Researcher: A tryptophan on a largely hydrophobic helix stands out at this site. The target is a bacterial cupin type-2 domain-containing protein, and the binder is a 64-residue minibinder.

Target: MATSSSPRRMPTCRGAACAICVIAWLTAISTSTSMWCGRRYRNGCRRCSSNCPPCVRMPTMKTVTTTVKEGSPMTVESRIFSVAEYVQPSEGEPIRSVVLETRDSIIVVWHVHPGQEIAAHIHPHGQDTWTVLSGMADYFQGNGIVRALREGEIAVARPGQVHGARNTGTEPFVLVSVVASANAGFVLAER

Starting design: DQEMMNMARAFVQANRGQNLSPRTRREIREMIRLTRRILRRGGVSAEMQRFLQSIKQSFEDLLA

This is the structural model for those sequences.
Amino acid sequence: MATSSSPRRMPTCRGAACAICVIAWLTAISTSTSMWCGRRYRNGCRRCSSNCPPCVRMPTMKTVTTTVKEGSPMTVESRIFSVAEYVQPSEGEPIRSVVLETRDSIIVVWHVHPGQEIAAHIHPHGQDTWTVLSGMADYFQGNGIVRALREGEIAVARPGQVHGARNTGTEPFVLVSVVASANAGFVLAER
Amino acid sequence: DQEMMNMARAFVQANRGQNLSPRTRREIREMIRLTRRILRRGGVSAEMQRFLQSIKQSFEDLLA
Repeated sequence: MATSSSPRRMPTCRGAACAICVIAWLTAISTSTSMWCGRRYRNGCRRCSSNCPPCVRMPTMKTVTTTVKEGSPMTVESRIFSVAEYVQPSEGEPIRSVVLETRDSIIVVWHVHPGQEIAAHIHPHGQDTWTVLSGMADYFQGNGIVRALREGEIAVARPGQVHGARNTGTEPFVLVSVVASANAGFVLAER
Repeated sequence: DQEMMNMARAFVQANRGQNLSPRTRREIREMIRLTRRILRRGGVSAEMQRFLQSIKQSFEDLLA
């Protein structure tokens, strides 16, 4: 018996023994598919599926991600993108619609209905630059500081700076976000 | 969602302060990679974002 080892009292999917289930769950989320438990997740967690909790139901999401890879065969990545094709209105929370992700940056389109919010957050290791295409919002700057952000304006959140927005107007708030680099990180914060 | 979040928390708790096998360390690194990818890409609820940020830090602490 190993002397300092933690005792393993849990069956297959409980406690420390459930790395397979956790990885399968994270994998399902990371592929941006609306994976139902009975399709991919349960198959990927076969050893734990009988004892695992019910699969996580992800909201239906339209995930549009263009990944650029070196040496791609016939796939010729477009270098010109239509913002309108990436606008994804949502009656729930705003959808983070990815136009393009590379090592150097992630380009995102946000569509925010009146009353919706992009939660306050920081990028510990990167900059998030917002260009507002239409509408207006209250832009969160941290420490309770809020400033109006309107069509035609650019807002910059440097590494560690709190940012987010609530659409307090009457029209959709639409913006392009560029996060540089792809390793910027993400941490929720207080306004 | 809640049940899987709880399972991920339980995984962290069970491995805290332990000598982690090379296999377990690889699994934790994979969890970190996946969590980072999800957070970078977005498309998840605010609750899920908060959870993933917290659990990612916990995974990183296990490897420290």

Modeller: All structures and binding effects here are predictions, not measurements. The starting design has no reliable placement on the target.

Researcher: The first round swaps two binder residues, R40V/V44M, in helix 2 and the following loop. What happens?

Modeller: Neither original residue has contacts to trust. Predicted binding is essentially unchanged and the placement stays uncertain, so the start remains the working design.

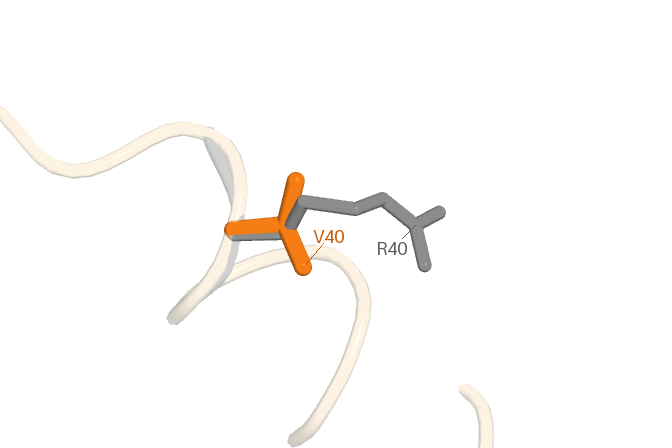
R40V with the old binder overlaid on the new pose, old side chain gray and new orange; target residues, blue in close-ups, are too distant to appear. These views use one predicted model apiece and draw its polar contacts as dashes; only those that persist from model to model count as bonds in the text.

Researcher: What about Q49I, in binder helix 3?

Modeller: Q49 has no assignable partner, and the swap makes no real difference to the prediction. The pose is still unresolved, and glutamine stays.

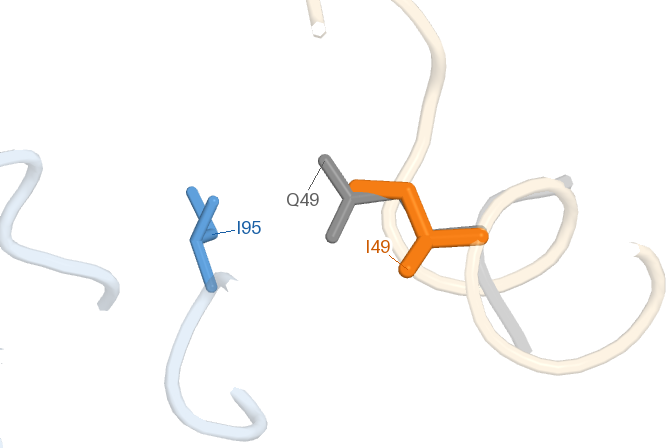
Q49I near target I95, with the old binder overlaid on the new pose.

Researcher: And S45K, in the loop before that helix?

Modeller: The serine's contacts are equally uncertain. The predicted effect is neutral, again without a dependable pose, and the swap is dropped.

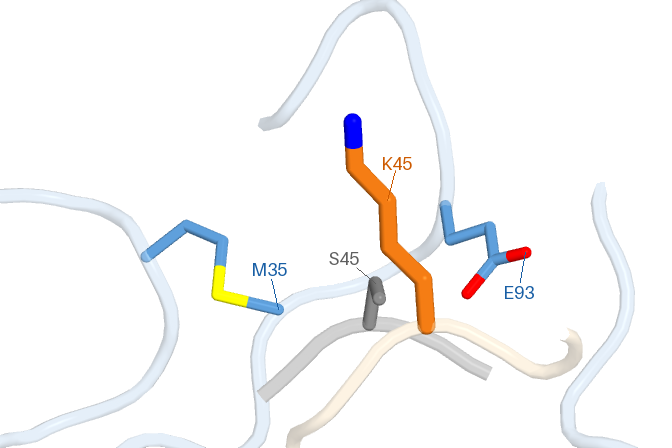
S45K with target M35 and E93.

Researcher: What does R50A do in helix 3?

Modeller: R50 has no defined contacts to begin with. The swap is strongly favored by the calculation and enters the working design. The binder now takes a definite pose, with A50 against target F186 and L188. These hydrophobic loop residues probably accommodate a methyl group much more readily than a long, charged arginine.

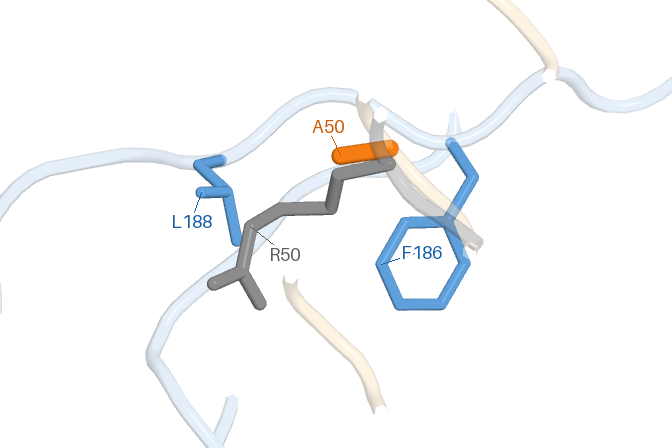
R50A beside target F186 and L188, with the old binder overlaid on the new pose.

Researcher: With A50 in place, how does A14E fare in helix 1?

Modeller: Binder A14 only grazes target R14. Predicted binding is about the same, so alanine stays. The glutamate just brushes target G15, suggesting a peripheral position.

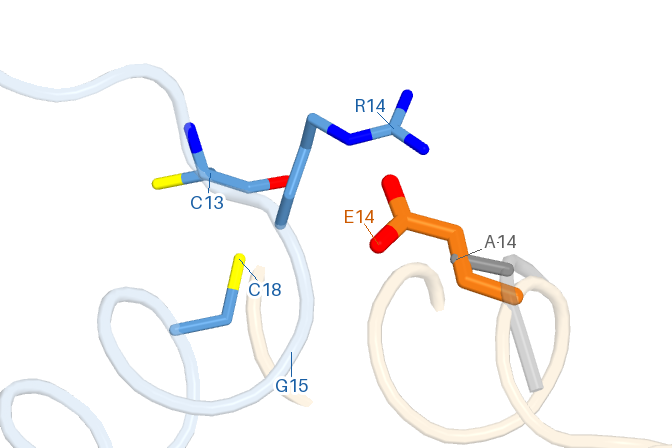
A14E with target C13, R14, G15 and C18.

Researcher: And E3D, earlier in that helix?

Modeller: Binder E3 has no consistent contact with the target. The variant comes out level in the prediction and is not kept. Aspartate retains the charge and likewise finds no lasting partner.

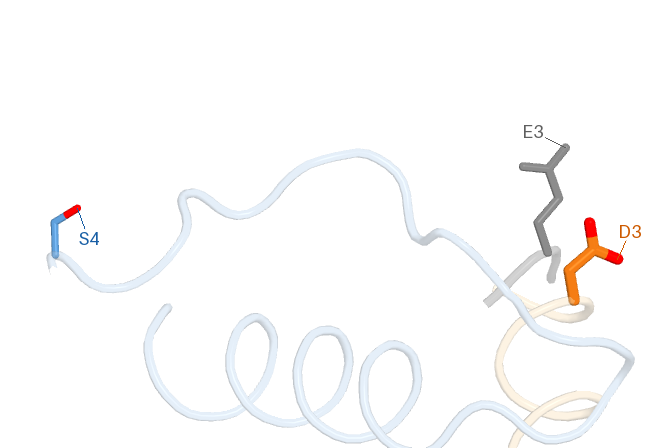
E3D with target S4.

Researcher: What about the pair E3D/V44R?

Modeller: E3 has no regular partner, while binder V44 forms a backbone-to-backbone hydrogen bond with target R96. Predicted binding is greatly reduced, and the pair is discarded. R44 keeps that bond and adds one to the backbone of target I29, but binder L34 loses target I23. Since E3D alone is neutral, the arginine is the likely cause, perhaps by disturbing how helix 2 sits.

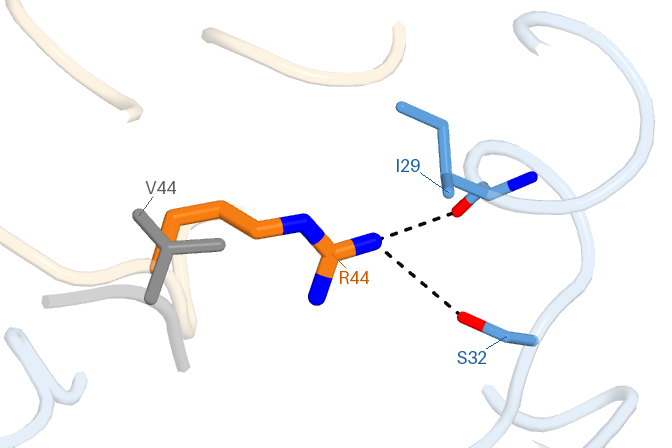
V44R with target I29 and S32.

Researcher: How does Q49D do?

Modeller: In the working design, binder Q49 rests against target R96 and F186. The swap comes out far behind in the prediction and is rejected. D49 hardly reaches F186, and binder S45, A46 and E47 lose their packing with target E93, F186 and L188, respectively. Binder E47 gains a backbone hydrogen bond to target E93, and binder M48 meets target W25, evidently without compensating. A short, charged side chain probably covers the phenylalanine poorly.

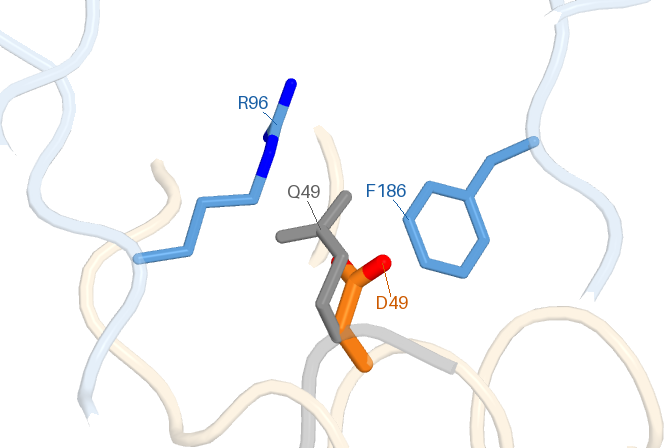
Q49D with target R96 and F186.

Researcher: What about F11V/R23Y, in helices 1 and 2?

Modeller: Binder F11 lies against target G15, C18 and A19, while binder R23 has no stable partner. The predicted effect is strongly negative, so neither is kept. V11 retains only C18, Y23 meets target A16, and the pose shifts. Binder M31 and F59 gain target I20 and A19, respectively, but binder M5 loses target W25, and binder E27 loses target A19 and I23. Removing the aromatic ring may unseat helix 1, though the two swaps cannot be separated.

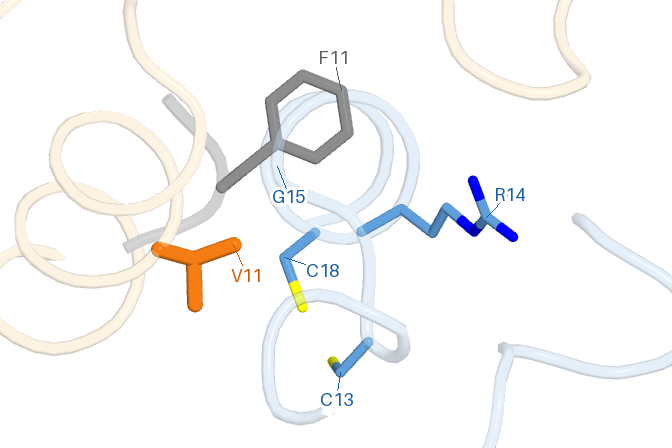
F11V near target C13, R14, G15 and C18, with the old binder overlaid on the new pose.

Researcher: And E27Q/A46S?

Modeller: Binder E27, in helix 2, touches target A19 and I23, and A46, in helix 3, touches target F186. The calculation strongly disfavors the pair, and it is set aside. Both new residues keep those partners, but binder E47 loses target L188. A hydroxyl beside phenylalanine could be costly, as could removing the charge at 27. The contacts do not settle which.

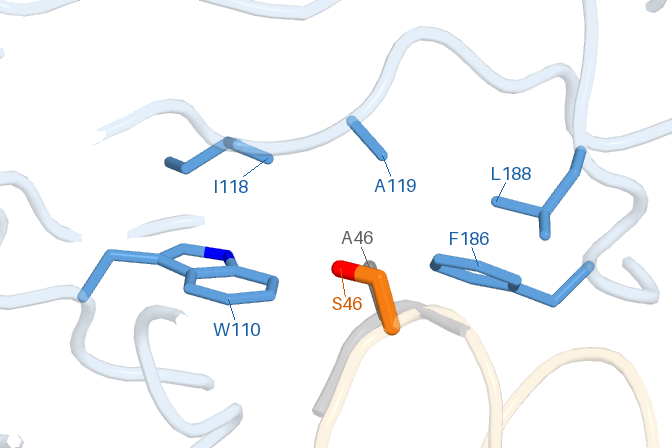
A46S with target W110, I118, A119, F186 and L188.

Researcher: What does E30F do in helix 2?

Modeller: Binder E30 leans on target I23. Predicted binding hardly moves, and glutamate stays. Phenylalanine touches the same isoleucine, so its added hydrophobic surface apparently offers little here.

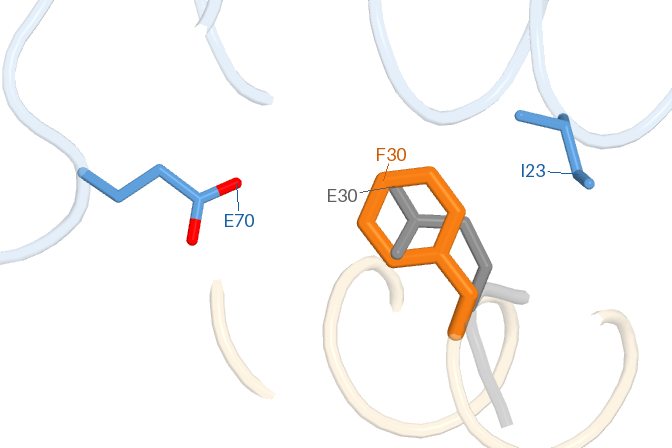
E30F with target I23 and E70.

Researcher: And M4V, in helix 1?

Modeller: Binder M4 contacts target C21, W25 and Y41. The swap is expected neither to help nor to hurt, so methionine remains. Valine touches target V22 and W25, and binder M48 also reaches W25. The position seems to tolerate either hydrophobic shape.

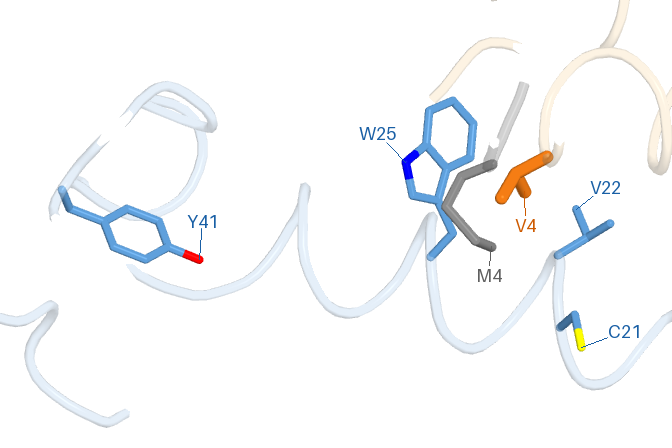
M4V with target C21, V22, W25 and Y41.

Researcher: Q49I comes up again, now alongside A50. What is the result?

Modeller: The glutamine sits against target R96 and F186. This time predicted binding is improved, and I49 joins the working design. Isoleucine keeps both partners, and probably suits the aromatic ring and the arginine's hydrocarbon stem better than glutamine or aspartate does. Its earlier neutrality may reflect the lack of a settled interface to improve.

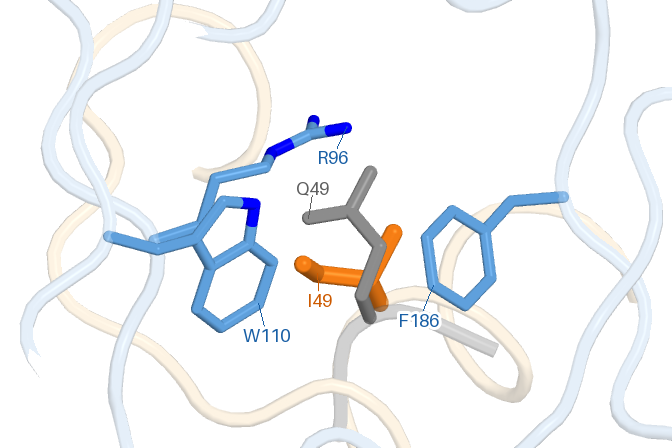
Q49I with target R96, W110 and F186.

Researcher: How does A14E fare on that background?

Modeller: Binder A14 now has no persistent target contact. The predicted effect is negligible, and the swap is left out. E14 skims target R14, while binder M31 loses target A19. The opposite charges apparently make no useful pair.

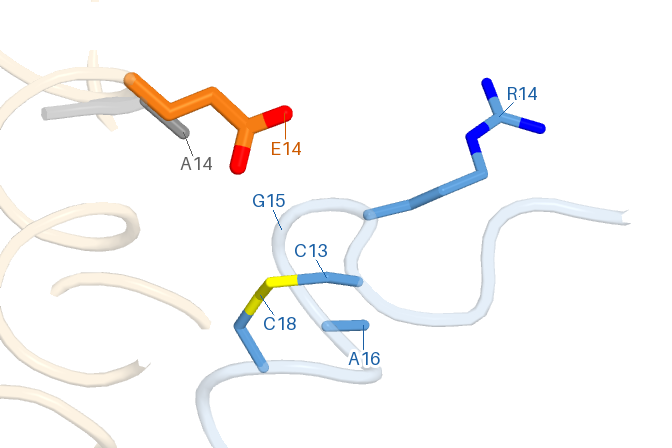
A14E with target C13, R14, G15, A16 and C18.

Researcher: What about E47D, in helix 3?

Modeller: Binder E47 lies against target L188 and near the like charge of target E93. The swap is expected to hurt, so glutamate is retained. Aspartate stays near E93 but loses L188. Being one methylene shorter, it seems to give up the packing while keeping the repulsion.

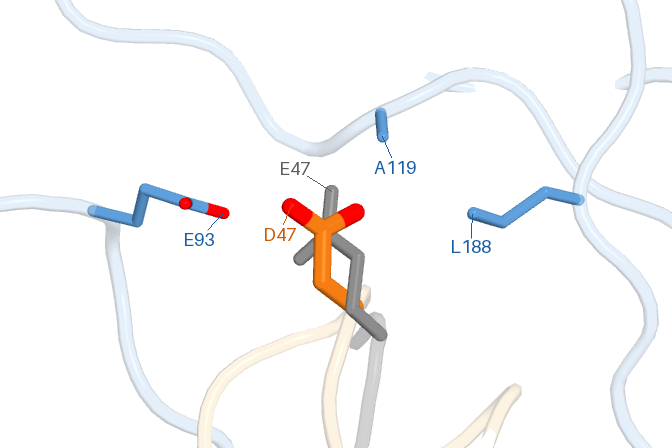
E47D with target E93, A119 and L188.

Researcher: And A14E/Q53E together?

Modeller: A14 lacks a steady partner, and binder Q53, in helix 3, only brushes target G185 and F186. The pair comes out ahead in the prediction and is carried forward. E14 lightly touches target A16 and A17, E53 keeps the same faint contacts, and binder M31 loses target A19. A14E alone is neutral on this background, which points to Q53E, by itself or together with E14. The contacts do not explain the gain.

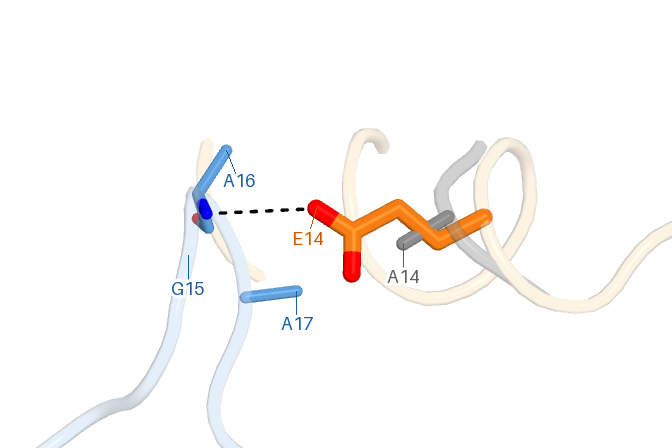
A14E with target G15, A16 and A17.

Researcher: Which design is best overall?

Modeller: The one carrying A14E/Q49I/R50A/Q53E. It is far ahead of the start in predicted binding, with a confidently modelled interface.

Final design: DQEMMNMARAFVQENRGQNLSPRTRREIREMIRLTRRILRRGGVSAEMIAFLESIKQSFEDLLA

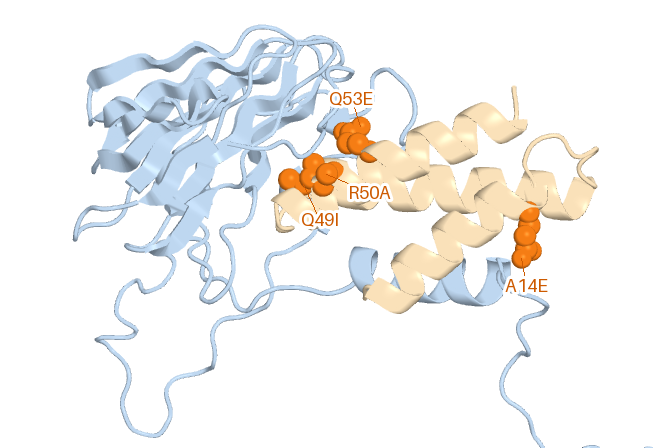
The whole final complex, target pale blue and binder pale orange, with side chains that differ from the start as orange spheres.

Researcher: So what does this target want from a binder?

Modeller: The predictions favor covering two hydrophobic patches. On the target helix, binder D1, M4, M5 and F51 surround W25, with D1 supplying a hydrogen bond. Nonpolar binder residues M7, F11, M31, L34 and I38 cover the stretch that includes target A19, V22, I23, L26 and I29. Between the patches, the backbones of binder G43 and V44 hydrogen-bond to that of target R96.

The clearest predicted gains come at target F186 and L188. There the calculation favors a small alanine at binder position 50, hydrophobic isoleucine at 49 and glutamate's reach at 47, with alanine retained at 46. Glutamates at 14 and 53 are favored as a pair. The predictions argue against arginine at 50 and probably at 44, aspartate at 47 or 49, and the combinations F11V/R23Y and E27Q/A46S.